Designing a nanobody against an Activator of Hsp90 ATPase homologue 1/2-like domain

The starting design is a nanobody with no reliably modelled position on its target, an Activator of Hsp90 ATPase homologue 1/2-like C-terminal domain-containing protein from Hymenobacter crusticola. Every structure and outcome here is a model's prediction, and none is an experimental measurement.

Target sequence: MDTPFVLEQLYEAPLAQVWHALTEQDQLRAWYFPQLQEFKPVVGFEFKFTDEGSPYQKEWRVTQLVAGRKLAHSWMYKGYPGSSEVTFELVAEGNKTRLVLTHTGLASFPNDPHFARRRFENGWQQILGSNLKEQLKLPSLD

Starting nanobody: QVQLQESGGGLVQPGGSLRLSCAASGTSVRRHTMGWYRQAPGKERELVASIFPSGNTNYAESVEGRFTISRDNVKNTLYLQMNSLKPEDTAMYYCRDGLTDSWGQGTQVTVSS

The two are predicted to dock like this:
């Protein structure tokens, strides 16, 4: 399957709060990937992760940034072929926010169960449909 | 402000079990993403397990099926049940509050015959 994966979520949170959740290091660690050590919302920035506890070590770099609207990053694995891109886009809908996730290039990964398209799709449902949704209900620490 | 205190480590034989606890104050194990990490001598700290406010969990492949992360929201305590322990599980185990990036001091787990 070579088509982009697309997932939409409507969050009960203003756009600025969702943008904060997408672009602040401590936020990303809380809902996206807890092994995240370092991130800056700057095109070209290479994410830093602690060891994943597996041979599958993420290699990500920010590829696009439009303040308040879009964050995109590459998704590759160290030592494996394949290159994909994740794009988050935000649209304000009153006091709510629509997020559209697009993940392209999933077919570029090797034939390994860890890289199965379904694993990515199921992961996105959990990450966006549960983890981020719950994170947005928390009061800000800042 | 956030304080995390691990306990429950010790010496255990291969195949044995241990339950680690992380007592939290100044934070909420229910409302924050919590995790267990471990560090063996000469190695980098690595993720072992995490639990999100949603209740969803993640595990390192090396421990999946053997370890279980859980929490007691009343006691504000995070747990790691470790079954079928192997010598390669020997490490200092740390509790982490992912939102505040706070760490405990660690508890040693040693698996040897």
């Amino acid at each position: 399957m070579d088509t982009p994966f697309v997932l939409e979520q409507l969050y009960e949170a203003p756009l600025a709060q969702v943008w904060h959740a997408l672009t602040e290091q401590d936020q990303l660690r809380a809902w996206y990937f807890p092994q995240l050590q370092e991130f800056k919302p700057v095109v070209g920035f290479e994410f830093k992760f602690t060891d994943e506890g597996s041979p599958y070590q993420k290699e990500w770099r920010v590829t696009q940034l439009v303040a308040g609207r879009k964050l995109a990053h590459s998704w590759m694995y160290k030592g494996y072929p394949g290159s994909s891109e994740v794009t988050f886009e935000l649209v304000a809908e009153g006091n709510k926010t629509r997020l559209v996730l697009t993940h392209t290039g999933l077919a570029s990964f090797p034939n390994d169960p860890h890289f199965a398209r379904r694993r990515f799709e199921n992961g996105w449902q959990q990450i966006l449909g549960s983890n981020l949704k719950e994170q947005l209900k928390l009061p800000s620490l800042d | 402000q956030v304080q995390l205190q691990e306990s429950g480590g010790g010496l255990v034989q291969p195949g044995g079990s241990l339950r680690l606890s992380c007592a939290a104050s100044g934070t909420s194990v229910r409302r924050h993403t919590m995790g267990w990490y471990r560090q063996a001598p000469g190695k980098e700290r690595e993720l072992v397990a995490s639990i999100f406010p949603s209740g969803n969990t993640n595990y390192a492949e090396s421990v999946e099926g053997r370890f279980t992360i859980s929490r007691d929201n009343v006691k504000n305590t995070l747990y790691l049940q470790m079954n079928s322990l192997k010598p390669e599980d020997t490490a200092m185990y740390y509790c982490r509050d992912g939102l505040t990036d706070s760490w405990g001091q660690g508890t040693q787990v040693t698996v040897s015959s």

Residues are numbered sequentially along each chain, without an antibody numbering scheme. Each design makes one swap in the baseline, the best nanobody so far.

Design 1. What does G98F do, putting an aromatic ring where CDR3 has no side chain? Result: The swap is predicted to impair binding. Neither version settles into a dependable pose, so contacts cannot explain the difference. The starting design remains the baseline.

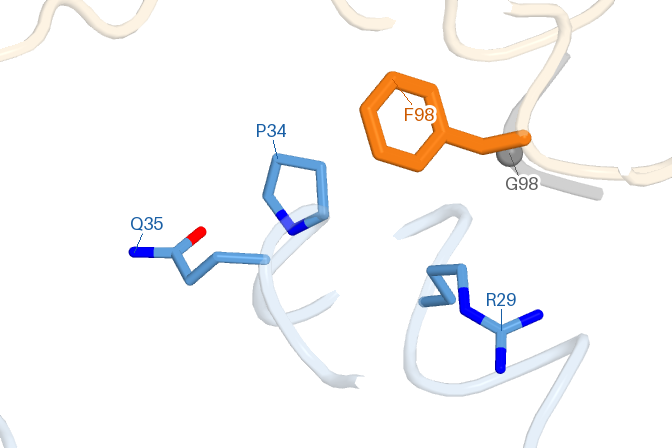
The G98F swap near target R29, P34 and Q35, with the old side chain in gray, the new one in orange and target residues in blue, as in all close-ups. In every panel, a dashed line is a polar contact in that particular model; only those that persist from model to model count as bonds in the text.

Design 2. How does H32R fare, giving CDR1 a longer, positively charged side chain? Result: Predicted affinity decreases. The nanobody's placement is uncertain with either residue, leaving no contact to blame, and H32 stays.

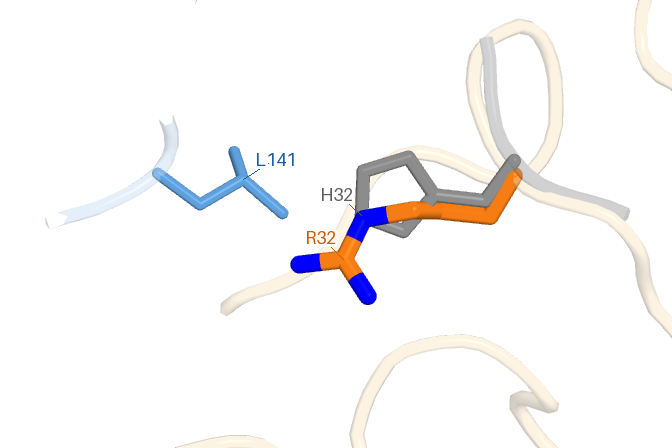
The H32R swap, shown with target L141.

Design 3. What follows from P53V, which trades a rigid proline in CDR2 for a branched hydrophobic residue? Result: The modelled interaction gets much stronger. A well-defined pose appears, with V53 packed against target L138. Valine suits that nonpolar neighbor, and removing proline may also let the loop take a better-fitting shape. This design becomes the baseline.

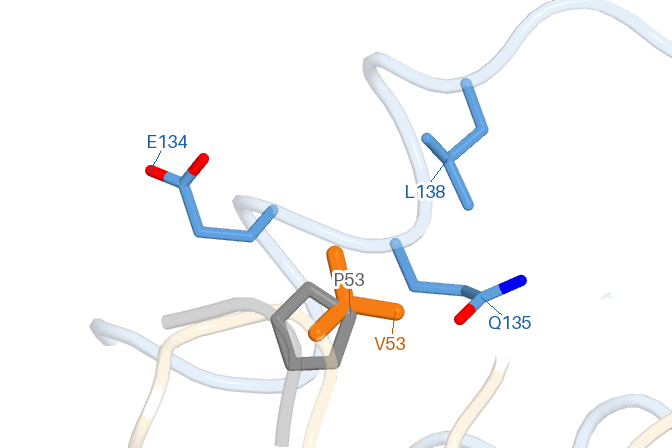
The P53V swap, shown with target E134, Q135 and L138.

Design 4. How does N58F, from a polar amide to an aromatic ring in CDR2, affect the complex? Result: It is expected to reduce affinity. N58 has no consistent partner, and F58 only grazes target P34, Q35 and E52. Elsewhere, binder L47, R96 and L99 gain packing, but CDR1 residues R31, H32 and T33 lose their contacts with target P139, L141 and P34, respectively. The ring seems to shift the nanobody while adding little itself, and N58 is kept.

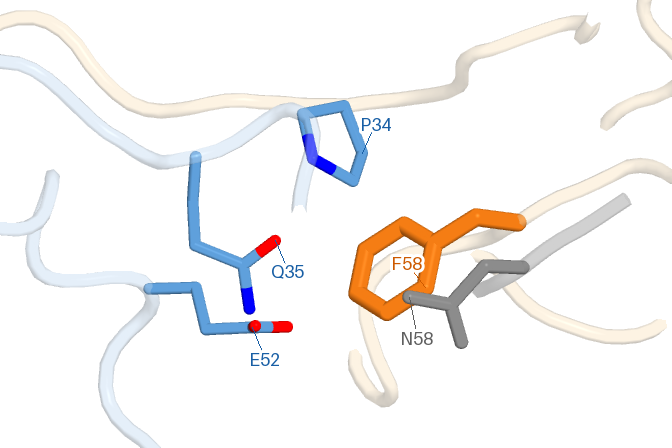
The N58F swap, shown with target P34, Q35 and E52.

Design 5. What does G98F do in a baseline that carries V53? Result: The swap is computed to be strongly unfavorable. The backbone of G98 hydrogen-bonds to target R29, whereas F98 packs against R29 and P34 without that bond. Some packing is gained elsewhere, but binder T33 loses target P34, and framework Y37 and E46 lose target T50 and D51. The ring probably pushes the nanobody out of its seat, so glycine stays.

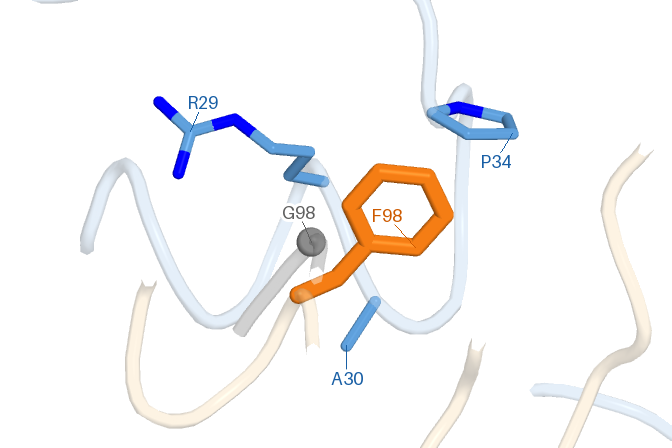
The G98F swap, shown with target R29, A30 and P34.

Design 6. What happens when L99V shortens a hydrophobic side chain in CDR3? Result: Predicted affinity increases. L99 lies against target D26 and L141, while V99 rests on A30 in the same helix as D26. Binder H32 also loses its contact with L141. A compact nonpolar group may fit better beside the small alanine, and touching L141 appears dispensable. V99 joins V53 in the baseline.

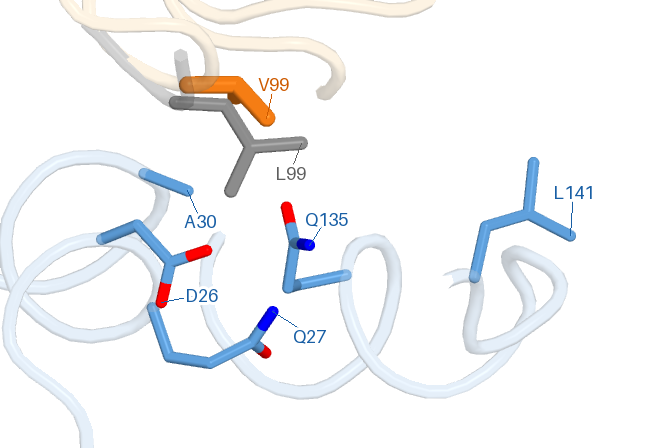
The L99V swap, shown with target D26, Q27, A30, Q135 and L141.

Design 7. What is the effect of D101W, which replaces a CDR3 acid with a large aromatic group? Result: The modelled interaction gets much weaker. D101 packs against target R29 and forms a salt bridge with it. W101 still touches R29 and reaches target Q37, but cannot pair with the charge, and binder R96 loses its hydrogen bond to the backbone of target P34. The added surface apparently cannot repay these polar losses, and D101 is retained.

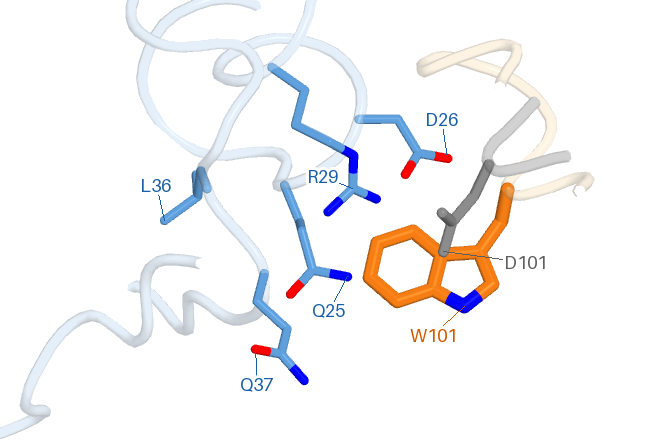
The D101W swap, shown with target Q25, D26, R29, L36 and Q37.

Design 8. How does the nanobody respond to N56G, which removes a side chain from CDR2? Result: The swap is expected to reduce affinity sharply. N56 hydrogen-bonds to S130 and N131 on a target helix, while glycine makes neither bond and only brushes Q126. Losing those bonds is the likely cost, though a looser loop could contribute. The baseline is unchanged.

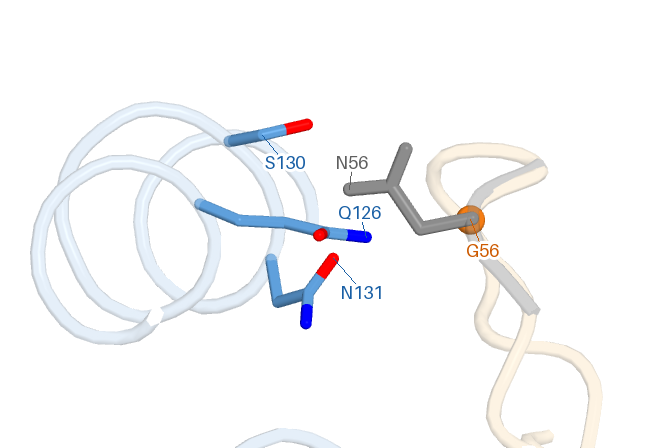
The N56G swap, shown with target Q126, S130 and N131.

Design 9. And what of N56H, a polar ring at the same position? Result: This swap is predicted to impair binding. H56 packs against target Q126 and hydrogen-bonds to it, but gives up S130 and N131. The new partner may explain why the penalty is milder than with glycine, yet it does not seem to replace the original pair. N56 stays.

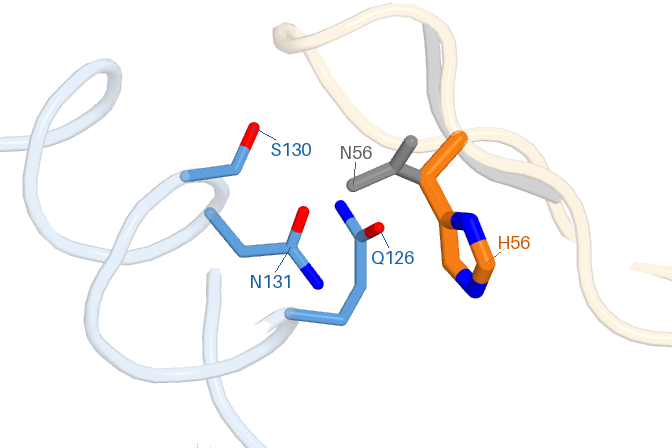
The N56H swap, shown with target Q126, S130 and N131.

Design 10. What comes of S54D, turning a CDR2 hydroxyl into a negative charge? Result: Predicted affinity decreases steeply. S54 hydrogen-bonds to target N131 and sits against E134, whereas the aspartate version has no trustworthy pose. Repulsion from the acidic E134 is a plausible cause, although no contact can confirm it. Serine is kept.

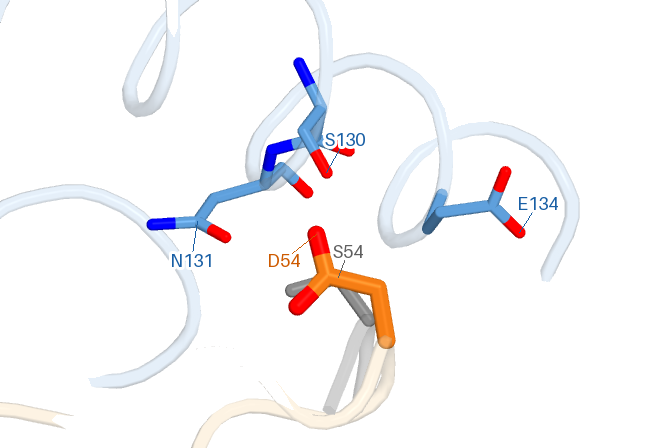
The S54D swap laid onto the earlier design's pose, shown with target S130, N131 and E134.

Design 11. How does S50I fare, placing a branched hydrophobic residue at the start of CDR2? Result: It is computed to be highly unfavorable. S50 packs against P34 in a target loop, and with isoleucine the nanobody no longer has a clear placement. A nonpolar side chain might seem a natural partner for proline, but one that branches so near the backbone may crowd this spot. The swap is dropped.

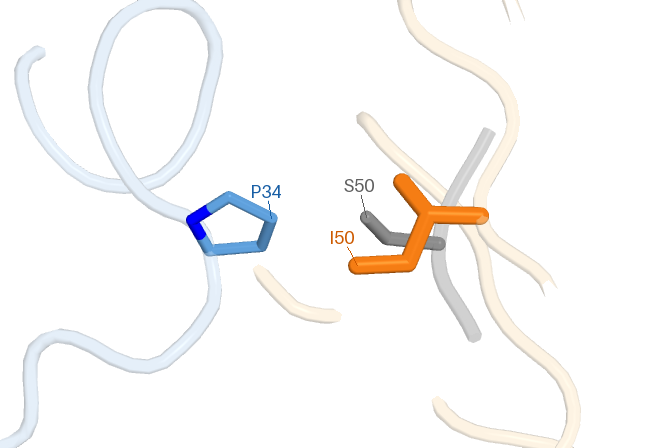
The S50I swap, shown with target P34.

Design 12. What does F52Y change by adding a hydroxyl to a CDR2 ring? Result: The modelled interaction gets weaker. Like F52, Y52 packs against target A30, W31, P34 and N131, and it adds a hydrogen bond to the backbone of target Y32. The contacts alone do not explain the decline. Perhaps burying the hydroxyl costs more than its bond returns. F52 remains.

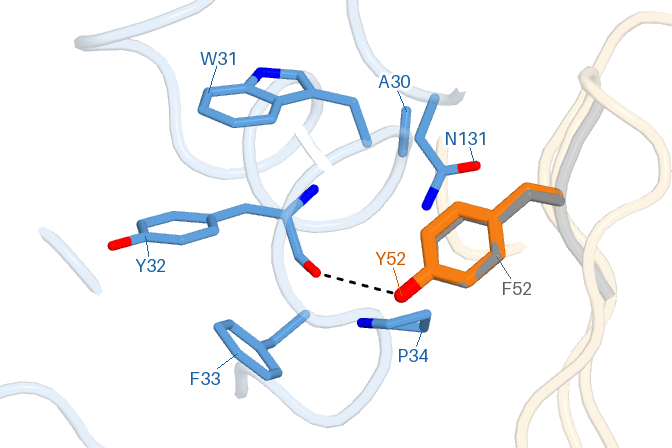
The F52Y swap, shown with target A30, W31, Y32, F33, P34 and N131.

Design 13. What about F52M, which exchanges that ring for a flexible nonpolar chain? Result: The swap is predicted to impair binding severely. F52 spans target A30, W31, P34 and N131, but with methionine the pose becomes uncertain. Taken with the tyrosine result, this suggests that the site needs a flat, rigid ring, preferably without a polar tip. The baseline keeps phenylalanine.

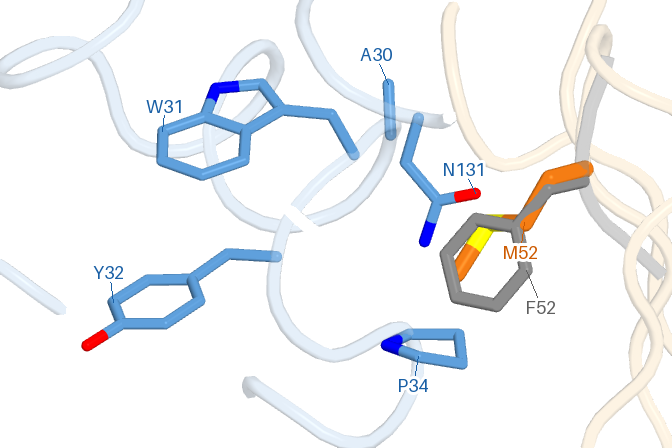
The F52M swap, shown with target A30, W31, Y32, P34 and N131.

Design 14. What happens with V53S, a smaller, polar residue in this part of CDR2? Result: Predicted affinity decreases greatly. Valine's packing against target L138 gives way to glancing contact with E134 and Q135, and the salt bridge between binder D101 and target R29 disappears. Serine, like valine, is free of proline's backbone constraint, so valine's advantage probably depends on its hydrophobic side chain too. V53 stays.

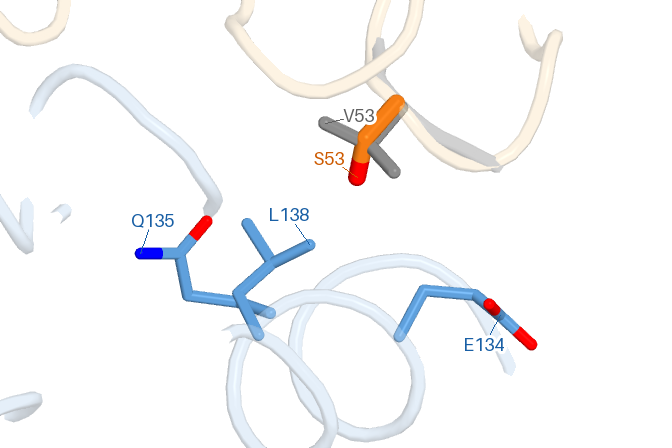
The V53S swap, shown with target E134, Q135 and L138.

Design 15. How does G98Y, an aromatic ring with a hydroxyl in CDR3, compare with the baseline? Result: It is expected to reduce affinity substantially. Y98 packs against target R29 and P34, but glycine's backbone hydrogen bond to R29 is gone. Binder Y37 and E46 again part from target T50 and D51, and easing the like-charge approach between E46 and D51 does not make up for it. The resemblance to phenylalanine points to ring bulk as the problem. G98 is kept.

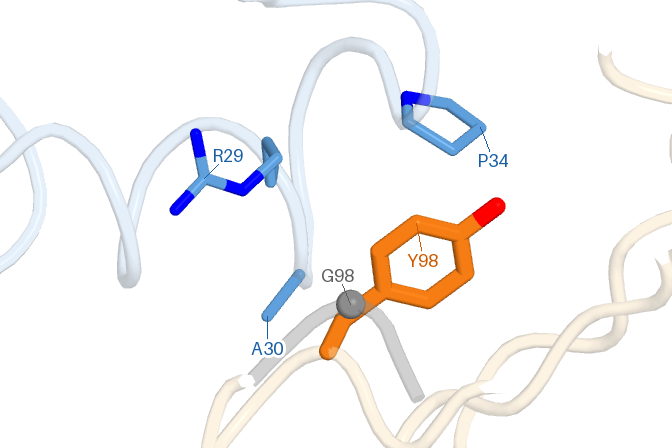
The G98Y swap, shown with target R29, A30 and P34.

Design 16. What does N56Y do, putting a large aromatic side chain on CDR2? Result: The swap is computed to be unfavorable. Y56 packs against target Q126 but lacks asparagine's hydrogen bonds to S130 and N131. Glycine, histidine and tyrosine all forfeit those bonds, and the two rings seem to recover only part of the loss through Q126. The baseline retains N56.

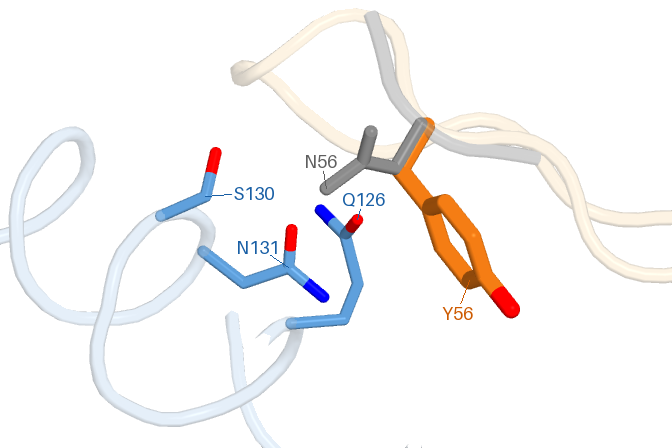
The N56Y swap, shown with target Q126, S130 and N131.

Design 17. What is the effect of S50N, which replaces a CDR2 hydroxyl with an amide? Result: The swap is expected to enhance affinity. N50 keeps serine's packing against target P34 and adds a hydrogen bond to Q35. Asparagine branches farther from the backbone than isoleucine and has a polar end, which probably lets it fit here and reach the glutamine. This design becomes the baseline.

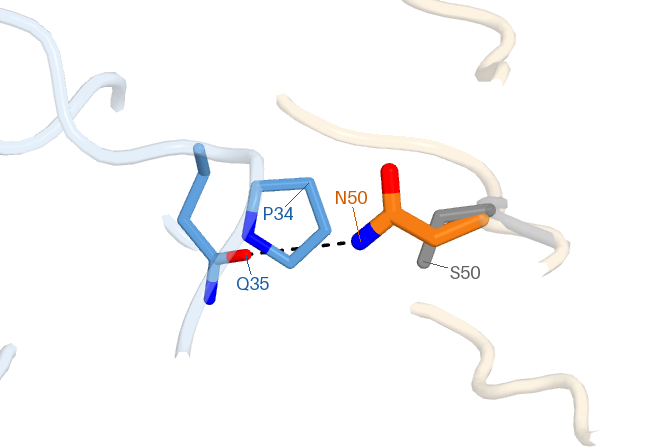
The S50N swap, shown with target P34 and Q35.

The best design overall carries S50N, P53V and L99V. It is predicted to bind far more strongly than the start, and its interface is modelled with confidence.

Final nanobody: QVQLQESGGGLVQPGGSLRLSCAASGTSVRRHTMGWYRQAPGKERELVANIFVSGNTNYAESVEGRFTISRDNVKNTLYLQMNSLKPEDTAMYYCRDGVTDSWGQGTQVTVSS

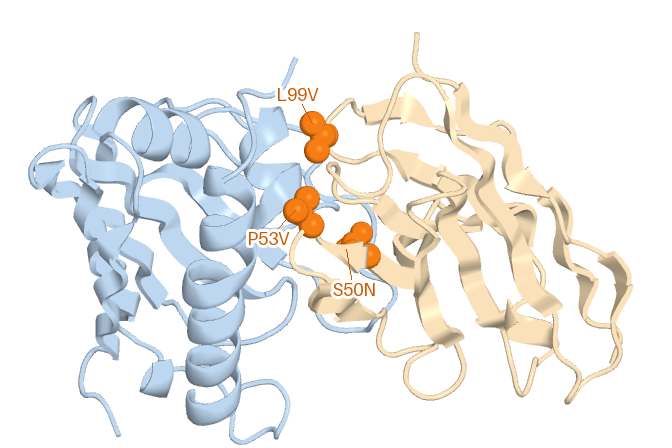
The final complex, with the target in pale blue, the binder in pale orange and the side chains that differ from the start as orange spheres.

For this target, the predictions favor an interface led by CDR2. Binder position 52 prefers phenylalanine against target A30, W31, P34 and N131, and position 53 prefers a compact hydrophobic residue against L138. Small, neutral polar side chains supply the hydrogen bonds: binder N50 to target Q35, S54 to N131, and N56 to S130 and N131.

In CDR3, the predictions favor glycine at 98, valine at 99 against target A30, and aspartate at 101 beside target R29, although the final model shows that last pair packing without a salt bridge. Binder R96 and T33 hydrogen-bond to the target backbone at P34 and A30, and framework Y37, E46 and L47 meet the target loop from T50 to G53, though none of these five was varied.

The models disfavor aromatic rings at binder positions 56, 58, 98 and 101, isoleucine at 50, tyrosine or methionine at 52, proline or serine at 53, and an acid at 54 beside target E134. Above all, they argue against trading a well-placed hydrogen bond for bulk.